# Side-chain substitutions in a nanobody against a Bacteroidales DUF3791 protein

A surface that mixes acidic, basic and nonpolar side chains poses an awkward chemical problem: a binder must cover the nonpolar groups without stranding a charge or meeting it with a like one. The largely helical site examined here, on a DUF3791 domain-containing protein from Bacteroidales, was such a surface. Every structure and outcome below was computed, and none rests on a binding measurement.

Target sequence: MISDLLLWNKIGRIIVLLSEHLNISSERALGIFYESDTCERLHDPETGLYLMGDLYIVNDVIRELQDKMG

Starting nanobody (VHH): EVQLVESGGGLVQPGGSLRLSCAASGFTFSNYLMGWFRQAPGQEREFVALIGKLGFYTDYSDSARGRFTISRDNAKNTVYLQMNSLKPEDTGVYFCAASRRRFAYSPSDFDYWGQGTQVTVSS

Folding the sequences together gives this model.
């Protein structure tokens, strides 16, 4: 029951927060987000991830990136 | 059978440019992150550049940033490394590599490797 518009607005907020947390440009944050497994799970209604708060999702992306970097 | 075949290496003077290509086959190229590594004699392989499977994310080593550009063409199953402003320190064998991970920097994170192409920067 989340519309495409509401999801797009949520993604916009996530990208801004991600860029602030990582101290990088919004363009790089957008790239990280859209390449992430978190993004895929956010778009999958069966995961329920879209119900979580913006910062939860931002932290999930950051954990994913930090795990890969090591 | 998985193959990664690098090309475009050679001898170039300092300040010159080279464009490396890596042709991939035997796996679904668009599902893989691609990377470039290099190795000088007596050294370990070092990370140079990566590009995410969707092409939204790129990253570079400090030495490559600003001089090298990684790109990919999923329709041609090919990844490229444009190398500009080459220095003698850039000399080495350049390897193409593929990973199923969405983010990968260490050689141990990569599943498939090419045989390498020699780049020599010498006056």
């Amino acid at each position: 029951m989340i519309s495409d518009l509401l999801l797009w607005n949520k993604i916009g907020r996530i990208i801004v927060l991600l860029s602030e947390h990582l101290n990088i440009s919004s363009e790089r944050a957008l790239g990280i987000f859209y390449e992430s497994d978190t993004c895929e799970r956010l778009h999958d209604p069966e995961t329920g991830l879209y119900l979580m708060g913006d910062l939860y999702i931002v932290n999930d992306v950051i954990r994913e990136l930090q795990d890969k970097m090591g | 059978e998985v193959q990664l075949v690098e090309s475009g290496g050679g001898l170039v003077q300092p300040g010159g440019s080279l464009r490396l290509s890596c042709a991939a086959s035997g796996f679904t190229f668009s599902n893989y992150l691609m990377g470039w590594f290099r190795q000088a004699p007596g050294q370990e392989r070092e990370f140079v550049a990566l590009i995410g499977k969707l092409g939204f994310y790129t990253d570079y080593s400090d030495s490559a940033r600003g001089r090298f550009t990684i790109s990919r063409d999923n329709a041609k199953n090919t990844v490229y490394l444009q190398m500009n402003s080459l220095k003698p320190e850039d000399t080495g064998v350049y390897f193409c590599a593929a990973s199923r991970r969405r983010f990968a920097y260490s050689p141990s994170d990569f599943d498939y490797w090419g045989q390498g192409t020699q780049v020599t920067v010498s006056s």

Residues were numbered sequentially along each chain, without an antibody numbering scheme. In the starting model, the nanobody's CDR2 loop hydrogen-bonded through its backbone to target Glu35, while CDR3 reached target residues from Ile32 to Glu40 and from Glu64 to Met69. All substitutions were made in the nanobody, and each design was compared with its parent, the best design up to that point.

## Lysine in place of Gly52, tyrosine in place of Phe103

The first design altered Gly52, which grazed target Glu35, and Phe103, which lay against target Ile32, Glu35, Ser36, Glu64, Leu65 and Lys68. It ranked lower than the parent. No reliable complex emerged, and the two effects could not be separated.

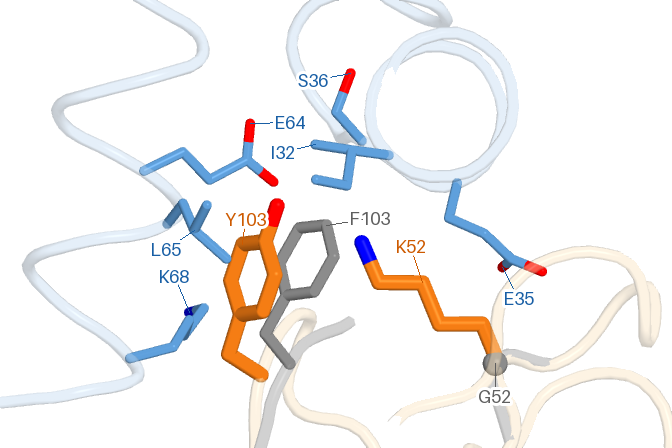
Lysine in place of Gly52 and tyrosine in place of Phe103, overlaid on the parent's pose (old side chains gray, new orange), with target Ile32, Glu35 and Leu65 among the blue residues. Dashes in these pictures mark polar contacts in a single prediction; only those that persist from model to model count as bonds in the text.

## Tyrosine in place of Phe103

Tyrosine alone then replaced the ring lying between target Ile32 and Leu65. Predicted affinity was lower. The binding mode was uncertain, but the added hydroxyl may have been hard to accommodate in such close surroundings.

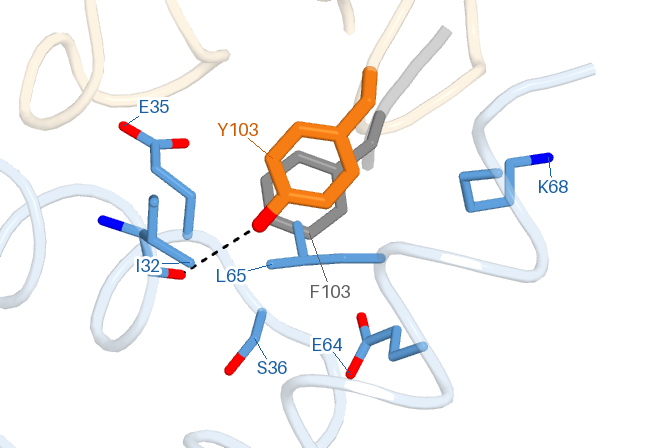
Tyrosine in place of Phe103, among target Ile32, Ser36, Glu64 and Leu65.

## Serine in place of both Thr58 and Arg101

Thr58 scarcely reached target Arg28, whereas Arg101 rested against target Lys68, bringing two positive charges together. With serine at both positions, the design was predicted to bind far more tightly and became the parent. Ser58 made a backbone hydrogen bond to Arg28, and Ser101 only brushed Lys68. Target Glu35 gained packing from binder Arg102 and lost it from binder Tyr57. Relief of repulsion and the new bond were both plausible causes, although neither substitution was tested alone.

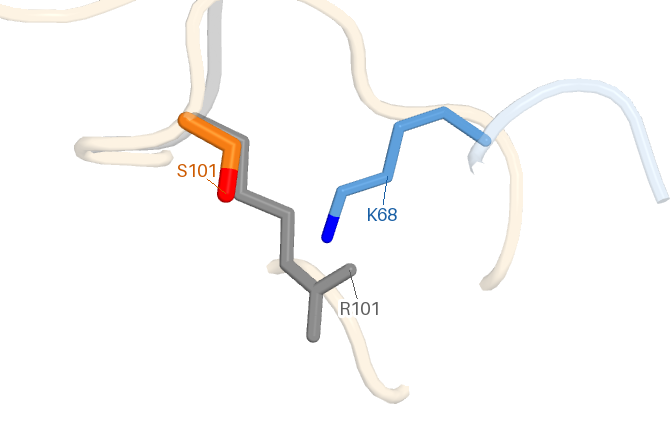
Serine in place of Arg101, beside target Lys68.

## Lysine in place of Gly55, arginine in place of Phe103

Gly55 bonded through its backbone to target Glu35, and Phe103 contacted both target Ile32 and Leu65. The calculation strongly disfavored their joint replacement. The nanobody could not be placed with confidence, perhaps because a charge now faced nonpolar side chains, or because CDR2 needed glycine's flexibility.

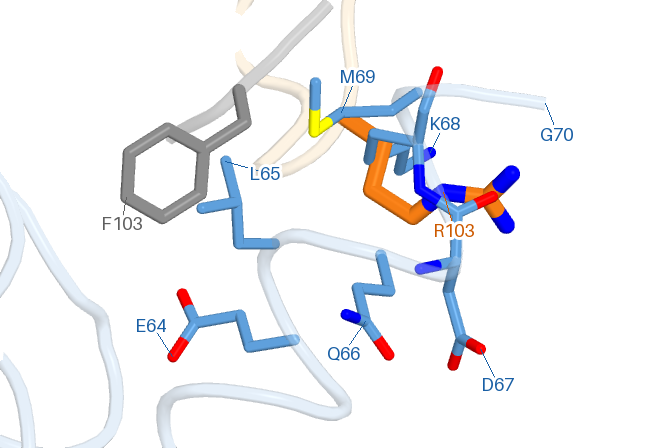
Arginine in place of Phe103, overlaid on the parent's pose, with target Glu64 through Gly70.

## Arginine in place of Lys53

Lys53 also formed a backbone hydrogen bond to target Glu35. Arginine here ranked higher and was carried forward. The bond persisted, while binder Arg102 lost its packing against Glu35 and its hydrogen bond to that residue's backbone. These contacts did not explain the gain.

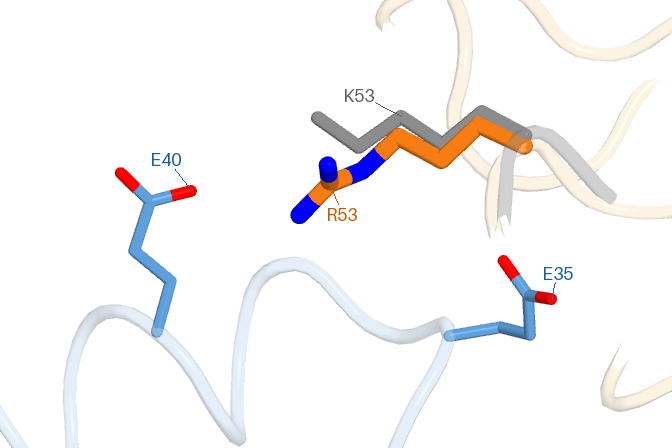
Arginine in place of Lys53, with target Glu35 and Glu40.

## Asparagine in place of Phe103

A small amide replaced the ring that spanned target Ile32, Leu65 and their neighbors. Predicted affinity was far lower. No dependable pose was obtained; asparagine was probably too short and polar to cover the same surface.

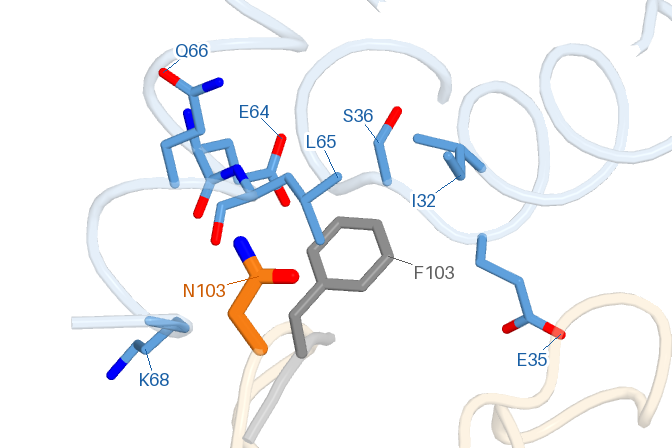
Asparagine in place of Phe103, overlaid on the parent's pose, with target Ile32, Glu64 and Leu65.

## Serine in place of Tyr57

In the parent, Tyr57 hydrogen-bonded to target Arg28 and lay across Arg28, Gly31 and Ile32. Serine was predicted to be severely damaging. The model gave no clear arrangement of the chains. A glycine leaves a shallow hollow on a helix, which a ring can plausibly cover far better than serine.

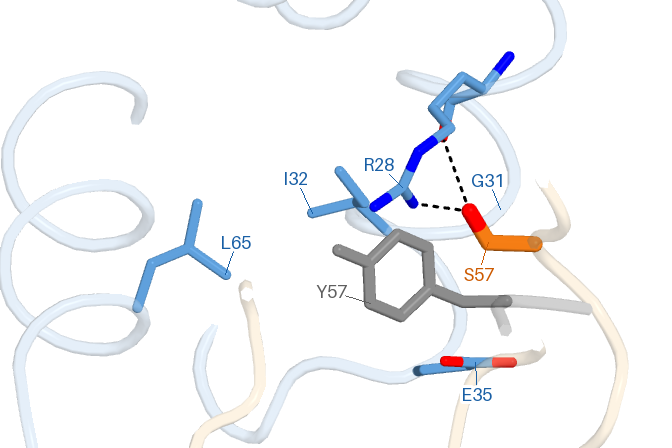
Serine in place of Tyr57, with target Arg28, Gly31 and Ile32.

## Histidine in place of Arg53, lysine in place of Leu54

Both original residues made backbone hydrogen bonds to target Glu35, and Leu54 also leaned against it. The design ranked far lower. Those contacts survived, and Lys54 added a hydrogen bond to the backbone of target Tyr34, while binder Tyr57 exchanged contact with target Gly31 for Glu35. Such modest shifts did not readily account for so large a loss.

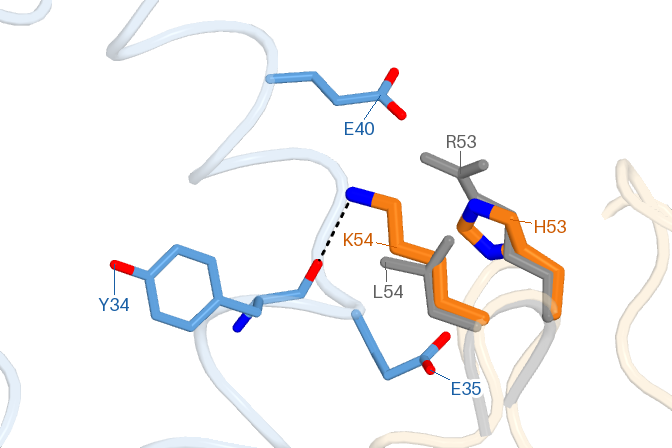
Histidine in place of Arg53 and lysine in place of Leu54, with target Tyr34, Glu35 and Glu40.

## Phenylalanine in place of Gly52

Gly52 had only marginal contact with target Glu35. With phenylalanine there, the nanobody was predicted to bind far more weakly. Its position became uncertain, possibly because the ring crowded the interface or distorted CDR2.

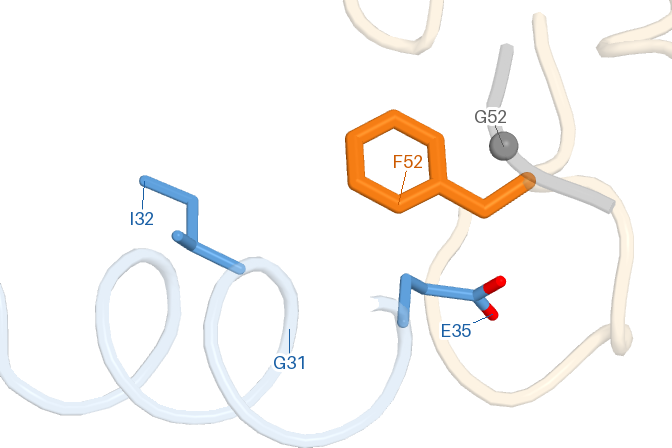
Phenylalanine in place of Gly52, with target Gly31, Ile32 and Glu35.

## Leucine in place of Phe56

Phe56 touched target Gly31, Tyr34 and Glu35, and its backbone bonded to Glu35. Leucine was favored by the calculation, and this design became the parent. Leu56 kept both interactions with Glu35 but gave up the other two. The smaller side chain may have fitted more easily, though the contacts alone offered no explanation.

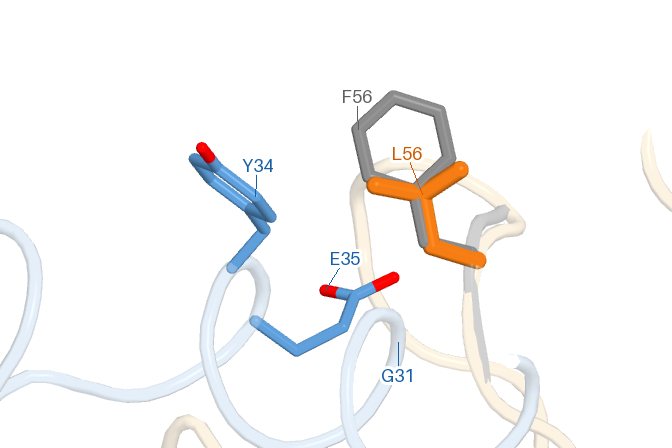
Leucine in place of Phe56, with target Gly31, Tyr34 and Glu35.

## Glutamate in place of Tyr57

An acidic side chain next replaced the ring covering target Arg28, Gly31 and Ile32. Predicted affinity was much lower. Glu57 formed a salt bridge with Arg28 and still touched Gly31 and Ile32, but binder Ser58 lost its backbone bond to Arg28. The ion pair apparently could not repay the loss of that bond and of aromatic packing.

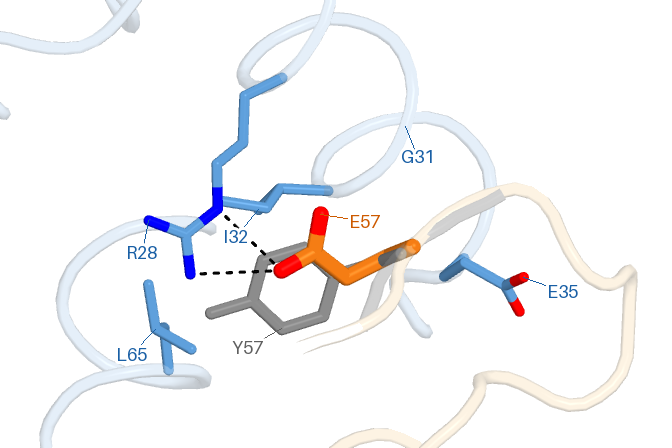
Glutamate in place of Tyr57, with target Arg28, Gly31 and Ile32.

## Serine in place of Tyr105

Tyr105 rested on target Lys68 and Met69. The serine design ranked far below the parent. Ser105 still touched Met69 and hydrogen-bonded to the Lys68 backbone, and binder Ser101 gained a bond to Lys68 as well. These polar contacts, which compete with water, were probably worth less than a ring against two long side chains.

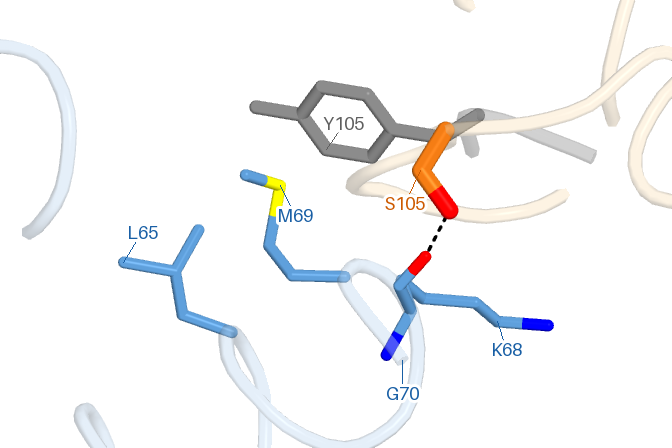
Serine in place of Tyr105, with target Lys68 and Met69.

## Tyrosine in place of Leu56, arginine in place of Tyr57

Leu56 engaged target Glu35, while Tyr57 covered target Arg28, Gly31 and Ile32. Together, the substitutions were predicted to be highly damaging. No trustworthy pose resulted. Repulsion between binder Arg57 and target Arg28 was one possible cause, but the share of Tyr56 remained unknown.

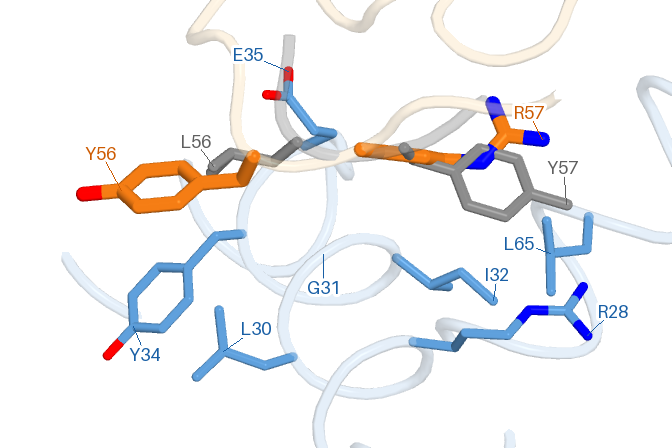
Tyrosine in place of Leu56 and arginine in place of Tyr57, with target Arg28, Gly31, Tyr34 and Glu35.

## Proline in place of Arg102

Arg102 lay along target Ser36 and Asp37 and formed salt bridges with Asp37 and Glu40. Proline was strongly disfavored by the calculation. The complex was poorly defined, presumably because proline removed the charge pairing and may also have constrained the CDR3 backbone.

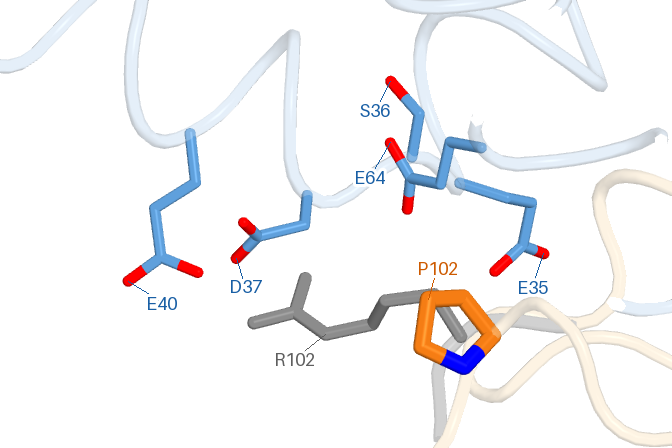
Proline in place of Arg102, overlaid on the parent's pose, with target Ser36, Asp37 and Glu40.

## Arginine in place of Leu56, lysine in place of Arg102

Leu56 contacted target Glu35, and Arg102 paired with target Asp37 and Glu40. Far weaker binding was predicted when both were replaced. No binding mode could be assigned. Lysine may bridge two carboxylates less well than arginine's broad guanidinium group, although Arg56 could equally have been responsible.

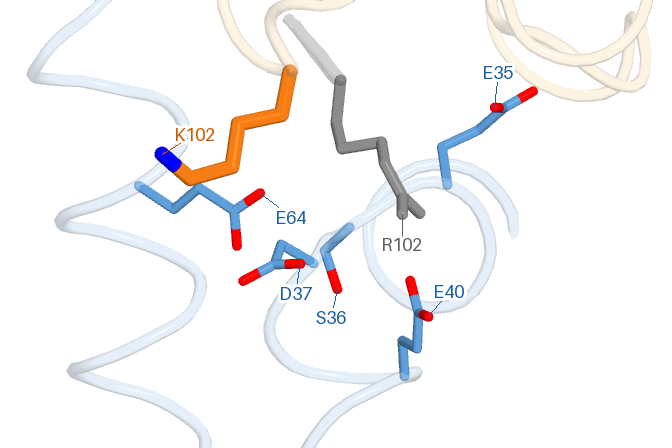
Lysine in place of Arg102, overlaid on the parent's pose, with target Asp37 and Glu40.

## Tyrosine in place of Asp109

Asp109 formed a salt bridge with target Lys68 in the parent. The tyrosine design ranked lower. Tyr109 lay against Lys68 and hydrogen-bonded to the backbone of target Asp67. Binder Ser101 also gained packing against Lys68, while binder Tyr105 traded its own for a bond between the two backbones. The rearrangement seemingly did not make up for the lost charge pair.

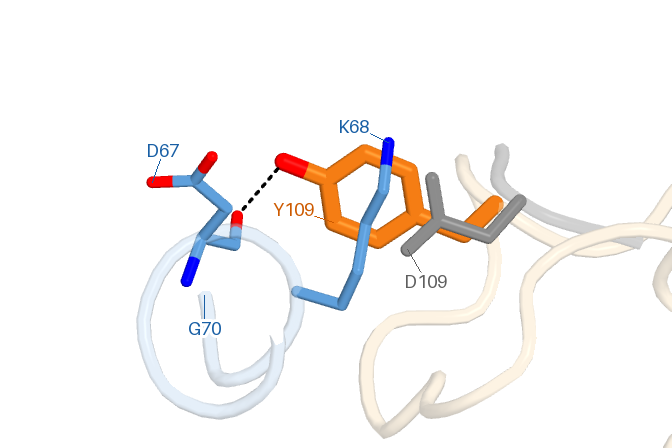
Tyrosine in place of Asp109, with target Asp67, Lys68 and Gly70.

## Tyrosine in place of Phe103 in a later parent

This substitution recurred in the current parent, where Phe103 retained its original contacts. Predicted affinity was again lower. This time a pose was available: Tyr103 hydrogen-bonded to the backbone of target Ile32 and touched Ser36, Glu64, Leu65 and Lys68, but no longer packed against Ile32 or Glu35. Accommodating the hydroxyl appeared to cost part of the ring's fit.

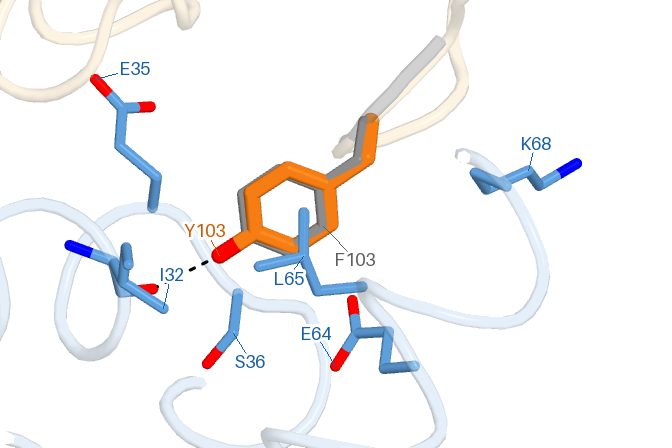
Tyrosine in place of Phe103, with target Ile32, Glu35, Leu65 and Lys68.

## Arginine in place of Phe103

Arginine was introduced alone where the phenyl ring met target Ile32, Leu65 and Lys68. The design ranked far lower and had no well-defined pose. A positive charge probably suited neither the nonpolar residues nor Lys68. Because this substitution sufficed for a large predicted loss, its earlier pairing with lysine in place of Gly55 said little about position 55.

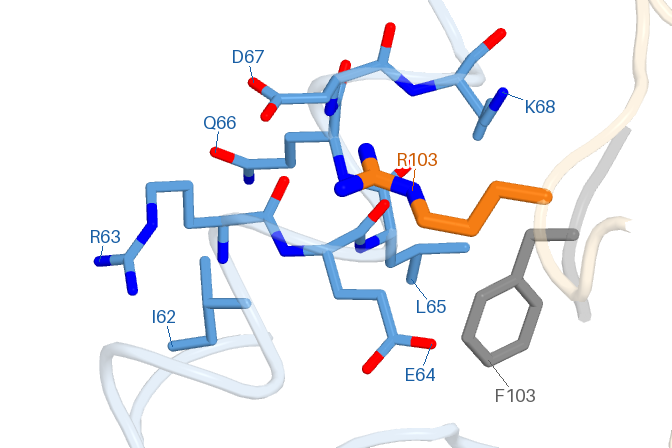
Arginine in place of Phe103, overlaid on the parent's pose, with target Ile62 through Lys68.

## The resulting design and the target's preferences

The best design overall carried arginine in place of Lys53, leucine in place of Phe56, and serine in place of both Thr58 and Arg101. It ranked far higher than the starting nanobody, and its interface was modelled with confidence.

Final sequence: EVQLVESGGGLVQPGGSLRLSCAASGFTFSNYLMGWFRQAPGQEREFVALIGRLGLYSDYSDSARGRFTISRDNAKNTVYLQMNSLKPEDTGVYFCAASRSRFAYSPSDFDYWGQGTQVTVSS

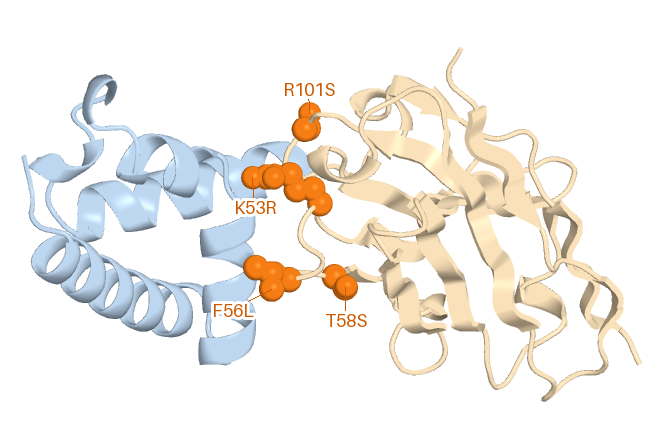
The whole final complex, with the target pale blue, the nanobody pale orange and the side chains that differ from the start as orange spheres.

In CDR2, the predictions favored a backbone that hydrogen-bonded to target Glu35 from positions 53 to 56, carrying arginine, leucine, glycine and leucine, with glycine kept at 52. They favored tyrosine at 57 over target Arg28, Gly31 and Ile32. In CDR3, they favored Arg102 against target Asp37 and Glu40, an unmodified phenyl ring at 103 between target Ile32 and Leu65, Tyr105 on target Lys68 and Met69, and Asp109 paired with Lys68. Serines at 58 and 101 were favored as a pair, one bonding to target Arg28 and the other removing a positive charge beside Lys68.

The calculations argued against bulk at 52, polar or charged groups at 103, proline at 102, and histidine at 53 combined with lysine at 54. They also disfavored giving up aromatic packing at 57, 103 or 105, even when a new hydrogen bond or salt bridge came in exchange.